Side-chain swaps in a minibinder against a bacterial nucleotidyl transferase domain protein

A binder at this site had to cover nonpolar side chains, displayed largely on loops, while accommodating nearby carboxylates that are costly to remove from water. The target was a bacterial polymerase nucleotidyl transferase domain-containing protein, and the starting design was a 68-residue minibinder with two helices.

Target sequence: MPVRSLGSSVLRWPSREEVEEALKAWLSRHPIPGLLAAGYFGSYARGEAGVGSDLDLLLLVAHSPLPPWKRPLGLSLEELPVPAEALVYTLEEWKGLPQRSPRLARVLREETRWLLPPP

Starting binder sequence: SEEEIERRLSVIFALMWIILQFLRELERRASGEARERLRRITDPYREEFERFHRFFKRFRRRVRAARQ

Co-folded model of the target and the binder:
Amino acid sequence: MPVRSLGSSVLRWPSREEVEEALKAWLSRHPIPGLLAAGYFGSYARGEAGVGSDLDLLLLVAHSPLPPWKRPLGLSLEELPVPAEALVYTLEEWKGLPQRSPRLARVLREETRWLLPPP
Amino acid sequence: SEEEIERRLSVIFALMWIILQFLRELERRASGEARERLRRITDPYREEFERFHRFFKRFRRRVRAARQ
Repeated sequence: MPVRSLGSSVLRWPSREEVEEALKAWLSRHPIPGLLAAGYFGSYARGEAGVGSDLDLLLLVAHSPLPPWKRPLGLSLEELPVPAEALVYTLEEWKGLPQRSPRLARVLREETRWLLPPP
Repeated sequence: SEEEIERRLSVIFALMWIILQFLRELERRASGEARERLRRITDPYREEFERFHRFFKRFRRRVRAARQ
């Protein structure tokens, strides 16, 4: 009861528009070497975001010396206005994703809202 | 219902995130010994936040899958 009232009156969770604006600013402040594309997927992209929603980033880079699971660790994601996670692929990995993970590739291609579209 | 539990967990998670941002801001504004003392509060809290976040993501995924 108090938690529900508190959540609805005190907790303002950023809108998709606010998150997009913040993401644009974040990309400008944090140039990512070799960045070719940037967008987001998930609940924000589907218009389903609410209190507690994550921002799911999709970033395409020309090259990376790191394995995919380590690539987000170097990003200053904590500066974004909601909790954020990132998928970082090289362009070659992105192009090969339908062969390796066809369901994920379809979801990402259908859902992703691009701020910087892939080449 | 599991949907109501998910909604309540979302509020708890959001509050934890907000507290973490306040702690980060206090740490950023502090210097010297004060910053180190704040970090000793913030670091364990961040770890608990991350554990809760992982749990909440798994729970949310399970609830959403059951609706399909």

In each round, a script made one or two swaps in the best design so far, and the variant was compared with that design. All structures and outcomes were predicted by computation, and none was checked by experiment.

Round 1. L15V and W17I were made together in binder helix 1. L15 had rested against target L11, and W17 against target W13, P81, V82 and P83. The variant ranked far lower and was discarded. It could not be placed reliably on the target. Loss of the broad indole ring was a plausible cause, although both swaps also introduced β-branched residues, which suit helices less well.

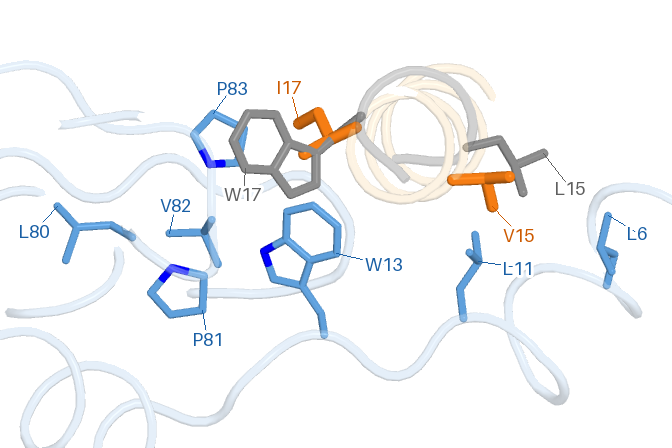
W17I and L15V overlaid on the earlier design's pose near target L11, W13 and L80 to P83, with old side chains in gray, new ones in orange and target residues in blue. Only one of the repeated predictions is pictured each time, with dashes for its possible hydrogen bonds; only those that persist from model to model count as bonds in the text.

Round 2. F56L replaced a helix 2 phenylalanine that had only grazed target G52. Predicted affinity increased, and the swap was carried forward. L56 made no persistent contact with the target, but binder R60 exchanged its salt bridge to target D54 for a hydrogen bond to the G52 backbone. The benefit may therefore have been indirect, with the smaller residue letting its neighbors settle differently.

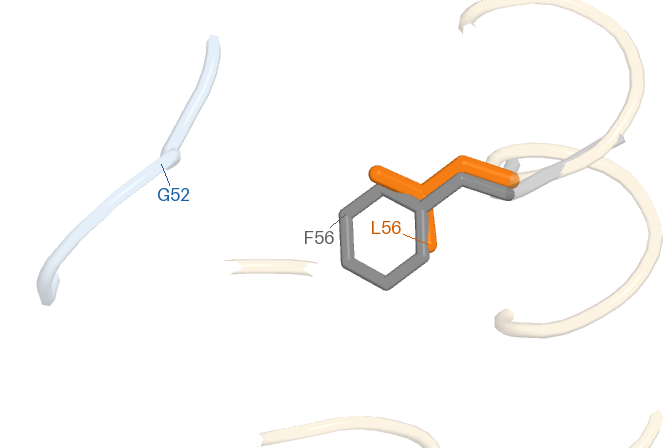
Binder swap F56L, shown with target G52.

Round 3. V11H was combined with W17M. Binder V11 had touched target L6, G7 and L11, while W17 had lain against target W13 and P81 to P83. The pair was predicted to be very harmful and was dropped. No dependable binding arrangement emerged. A polar imidazole in nonpolar surroundings or a flexible chain in place of a flat ring could each have been responsible.

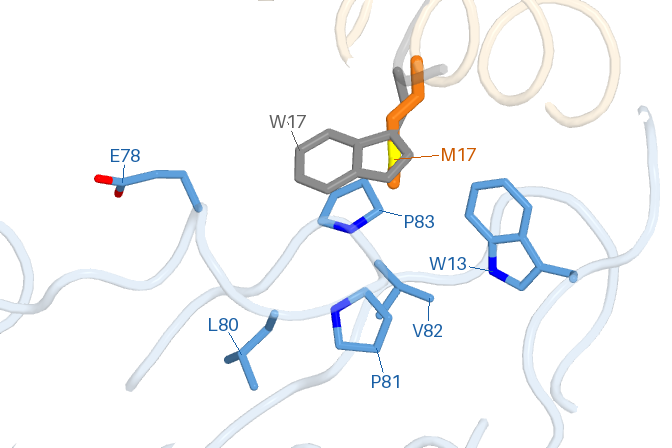
Binder swap W17M, with target W13, E78 and L80 to P83.

Round 4. S10Y and R24K altered a serine lightly touching target V51 and G52 and an arginine lying against target E78. Predicted affinity decreased sharply, so neither was kept. Y10 pressed against G52, and K24 hydrogen-bonded to the E78 backbone. However, binder V11 lost contact with target G7, and binder R60 lost its bond to G52. The bulky tyrosine may have crowded this loop, although the lysine's share was unknown.

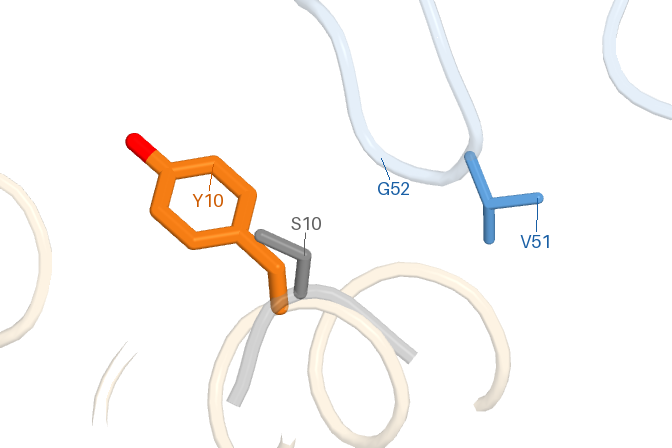
Binder swap S10Y beside target V51 and G52.

Round 5. F13Y was paired with W17V. Binder F13 had contacted target G52 and P83, and W17 had spanned target W13 and P81 to P83. The variant ranked lower and was set aside. The binder shifted, with Y13 adding a hydrogen bond to target D54 and binder Q21 bonding to the target P81 backbone. V17 reached only W13 and P83, suggesting that the new polar contacts did not make up for the lost tryptophan surface.

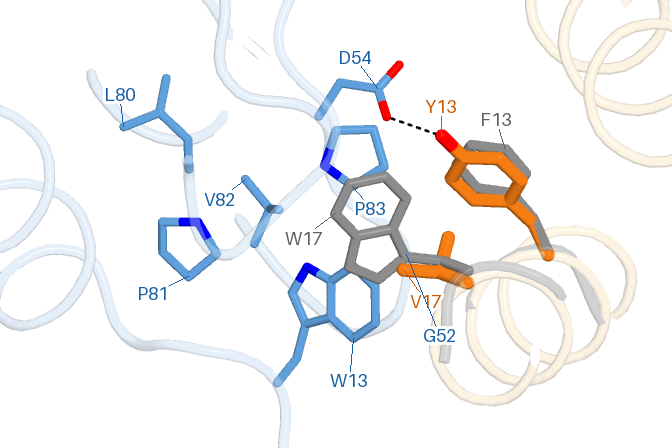
Binder swaps W17V and F13Y, with target W13, G52, D54 and L80 to P83.

Round 6. I18V and R60K shortened an isoleucine that had skimmed target L11 and an arginine bonded to the target G52 backbone. Together they were predicted to be harmful and were not retained. V18 only brushed target V10, and K60 only brushed G52. Binder F49 gained contact with target P83, while binder V11 lost target G7. Lysine's failure to keep the backbone bond was one possible explanation.

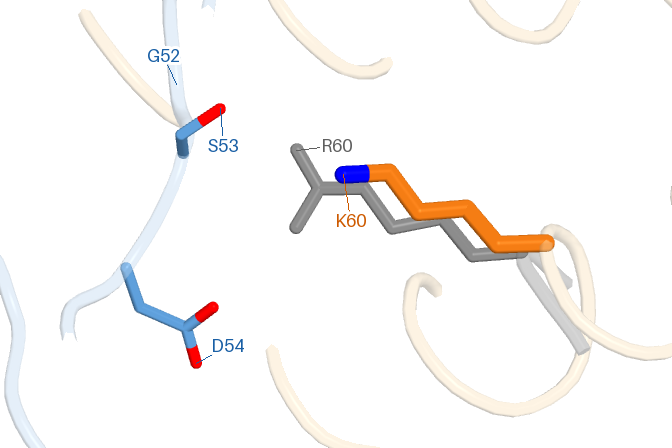
Binder swap R60K near target G52, S53 and D54.

Round 7. S10T added a methyl group to the binder serine at the edge of target V51 and G52. Predicted affinity decreased, and serine stayed. T10 sat more firmly against G52, but binder V11 again lost target G7. Even a little extra bulk here may have disturbed the seating of helix 1.

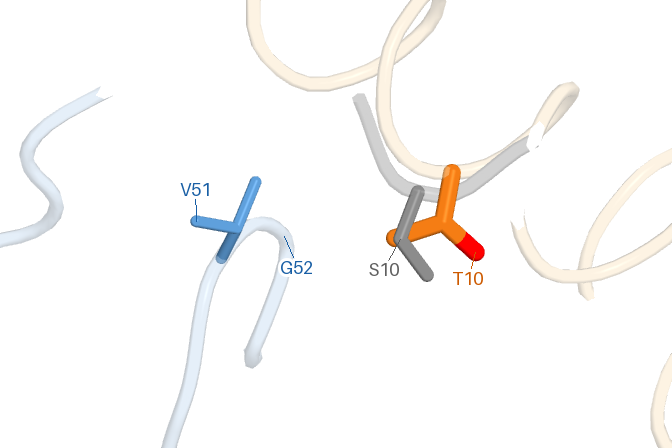
Binder swap S10T, with target V51 and G52.

Round 8. F13E put a carboxylate in place of the binder ring that had met target G52 and P83. The swap was predicted to be strongly harmful and was rejected. The binder no longer had a well-defined position. Glutamate probably both sacrificed nonpolar packing and brought a negative charge close to target D54.

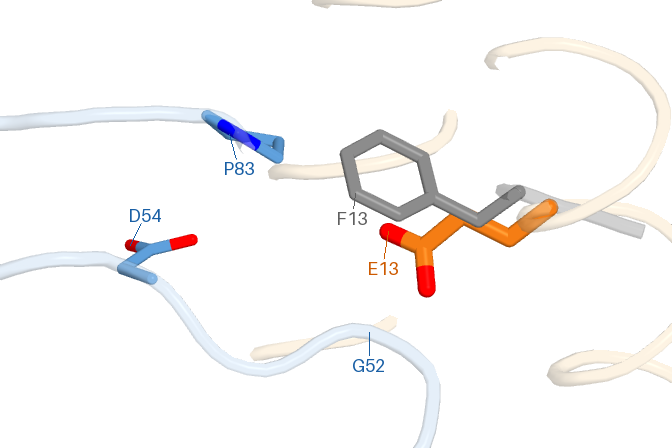
Binder swap F13E, with target G52, D54 and P83.

Round 9. A14F enlarged the binder alanine that had sat against target W13. This design ranked far below the best design so far and went no further. No reliable complex was obtained. The methyl group likely occupied a closely fitting spot with no room for a phenyl ring.

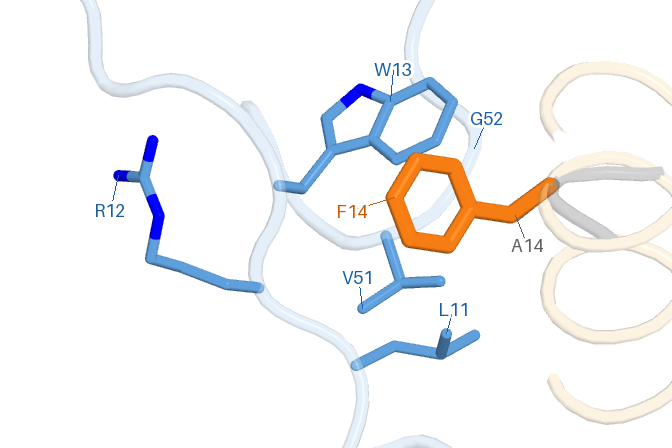
A14F superimposed on the earlier design's pose, with target L11, R12, W13, V51 and G52.

Round 10. L15F and R60F replaced the leucine touching target L11 and the arginine bonded to the target G52 backbone. A large decrease in predicted affinity followed, and both were discarded. F15 still contacted L11, but F60 found no lasting partner, and binder V11 lost target G7. The missing hydrogen bond may have mattered, as in round 6, though crowding at position 15 could also have contributed.

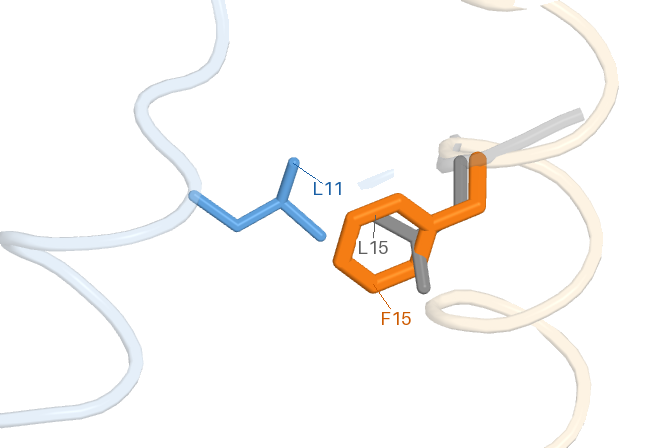
Binder swap L15F beside target L11.

Round 11. F13Y was tried with H53R. Binder F13 had lain against target G52 and P83, while H53 had hydrogen-bonded to target D54 and touched E85. The variant ranked higher and became the best design so far. Y13 kept the ring contacts and added a hydrogen bond to D54, R53 formed salt bridges with both D54 and E85, and binder F49 met P83. Both swaps appeared to suit the acidic patch, so neither could be credited alone. The result also pointed to W17V as the likelier liability in round 5.

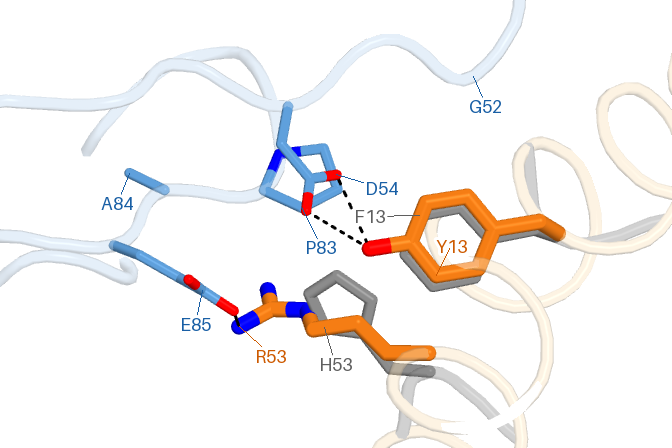
Binder swaps F13Y and H53R, with target G52, D54, P83, A84 and E85.

Round 12. A14L and R53V changed the alanine next to target W13 and the arginine bridging target D54 and E85. Predicted affinity fell steeply, and the pair was dropped. The variant's placement was too uncertain to assign contacts. Leucine may have been too large at position 14, as phenylalanine seemed to be, and valine had no charge with which to pair the carboxylates.

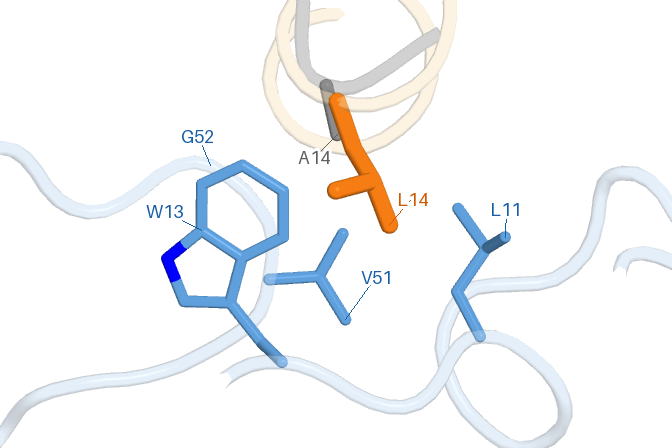
A14L laid onto the earlier design's pose, with target L11, W13, V51 and G52.

Round 13. S31G changed the binder's loop and P44A its second helix; neither original residue had consistently touched the target. The pair was predicted to be helpful, and both were carried forward. The new residues also stayed off the target. Elsewhere, binder W17 gained contact with target E78 and a hydrogen bond to the P81 backbone, and binder R24 gained a salt bridge to target E79. Binder R53 lost its packing against target E85 but kept the salt bridge. Removing a helical proline or making the loop more flexible may have let the helices sit better, but the two effects were not separated.

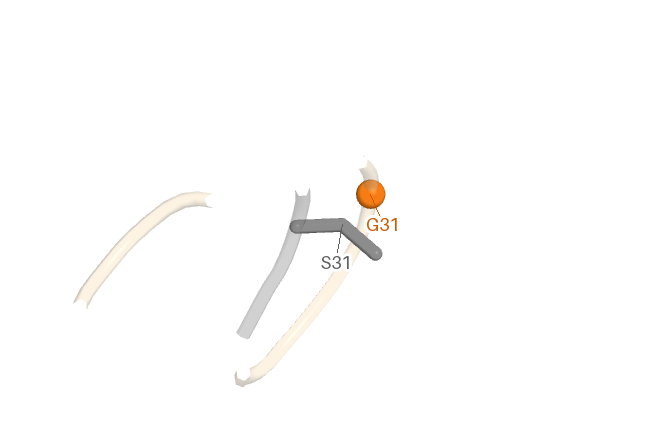
Binder swap S31G, with no target residue near enough to be drawn.

Round 14. R24N and R53H replaced two binder arginines. R24 had paired with target E78 and E79 and bonded to the E78 backbone, while R53 had paired with target D54 and E85. The variant ranked lower, so both arginines remained. N24 had no stable target contact, and H53 hydrogen-bonded to D54 and touched E85 without salt bridges. Binder W17 and R46 lost their packing against E78, and W17 lost its bond to target P81. Poorer charge complementarity was the likely cost.

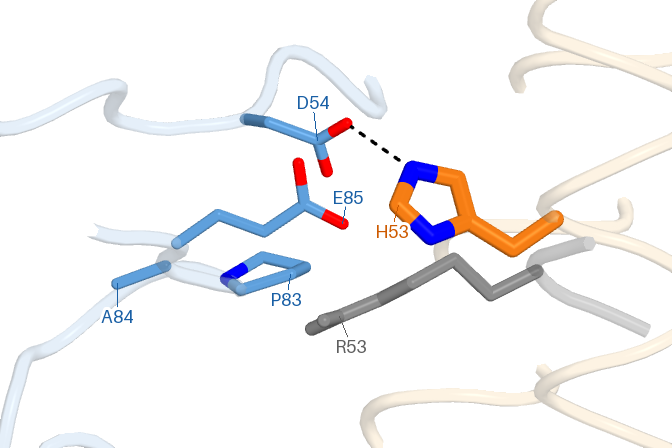
Binder swap R53H, with target D54, P83, A84 and E85.

Round 15. S10V and Q21R changed residues that had made only glancing contact, S10 with target V51 and G52 and Q21 with target E78. Predicted affinity decreased, and neither swap was adopted. V10 remained marginal, while binder R21 and R53 bonded to the backbones of target L80 and A84, respectively, and R53 regained packing against E85. In exchange, binder W17 lost target E78, binder R24 lost its bridge to target E79, and binder R60 lost its bond to G52. The new interactions apparently did not repay those displaced.

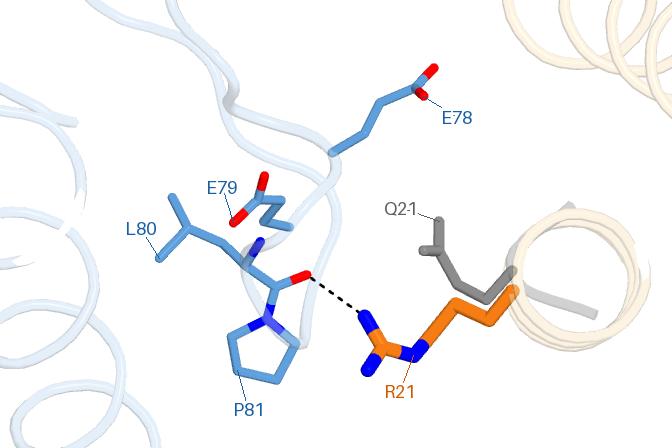
Binder swap Q21R near target E78, E79, L80 and P81.

Round 16. Y13L removed the binder tyrosine that had contacted target G52, D54 and P83 and hydrogen-bonded to D54. The swap was predicted to be harmful and was not kept. L13 only grazed G52. Farther along the helix, W17 lost target E78, and R24 lost its salt bridges to target E78 and E79. Hydrophobicity alone seemed insufficient without the reach of the ring and its hydroxyl.

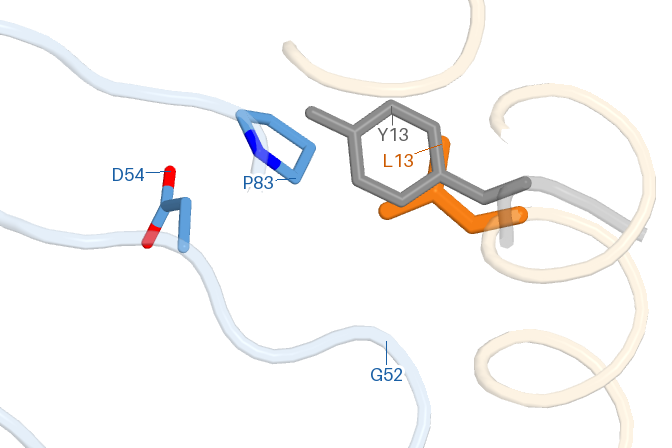
Binder swap Y13L, with target G52, D54 and P83.

Round 17. Y13D replaced the same tyrosine, which had lain across target G52, D54 and P83, with aspartate. The design ranked far lower and was rejected. No trustworthy binding mode was found. As with glutamate in round 8, lost ring packing and repulsion from target D54 were the probable causes.

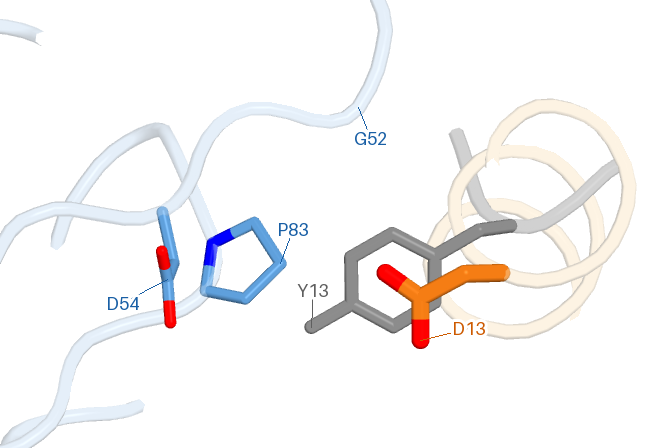
Binder swap Y13D, with target G52, D54 and P83.

Round 18. S10F placed a phenyl ring where the binder serine had lightly touched target V51 and G52. Predicted affinity decreased greatly, and serine was retained. F10 lay against G52, but binder R24 lost its salt bridges to target E78 and E79, and binder R46 lost its packing against E78. Bulk at position 10 may have levered the binder away from these distant partners.

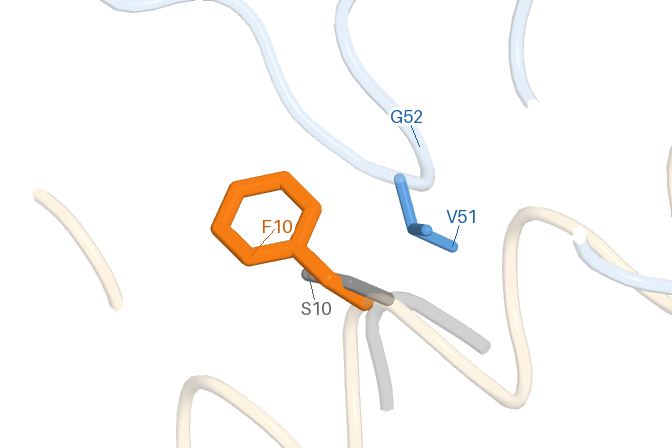
Binder swap S10F beside target V51 and G52.

The best design overall came from round 13. It carried F13Y, S31G, P44A, H53R and F56L, ranked far higher than the starting design, and had a confidently predicted interface.

Final binder sequence: SEEEIERRLSVIYALMWIILQFLRELERRAGGEARERLRRITDAYREEFERFRRFLKRFRRRVRAARQ

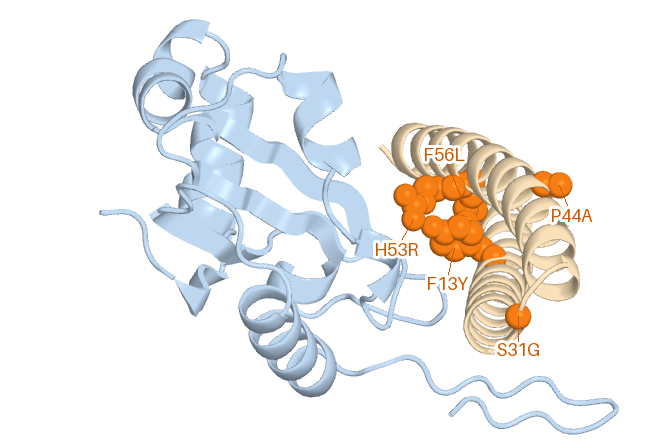
The whole final complex, with the target in pale blue, the binder in pale orange and side chains that differ from the start as orange spheres.

The predictions favored an aromatic and nonpolar center on binder helix 1. Tryptophan at position 17 covered target W13 and P81 to P83 and bonded to the P81 backbone. Position 13 favored an aromatic ring against target G52 and P83, with tyrosine also bonding to D54. A small alanine at position 14 fitted against target W13, and leucine at position 15 met target L11.

Around this center, the predictions favored long, positively charged side chains. Binder R24 paired with target E78 and E79, binder R46 with E78, binder R53 with target D54 and E85, and binder K57 with E85, while binder R60 bonded to the target G52 backbone. The roles of binder R46 and K57, and of F49 against target P83, rested on modelled contacts alone, since these residues were never swapped. Outside the direct contacts, the preferred binder had leucine at 56, and glycine at 31 together with alanine at 44.

The clearest things to avoid, according to the predictions, were an acidic residue or leucine at binder position 13, a bulky residue at 14, and enlargement of the serine at 10. Replacements of binder W17, R24, R53 or R60 also ranked lower, although each was tested only alongside another swap. A new local contact was often accompanied by losses elsewhere, so the predictions favored side chains that suited their own patch while leaving the rest of the interface in place.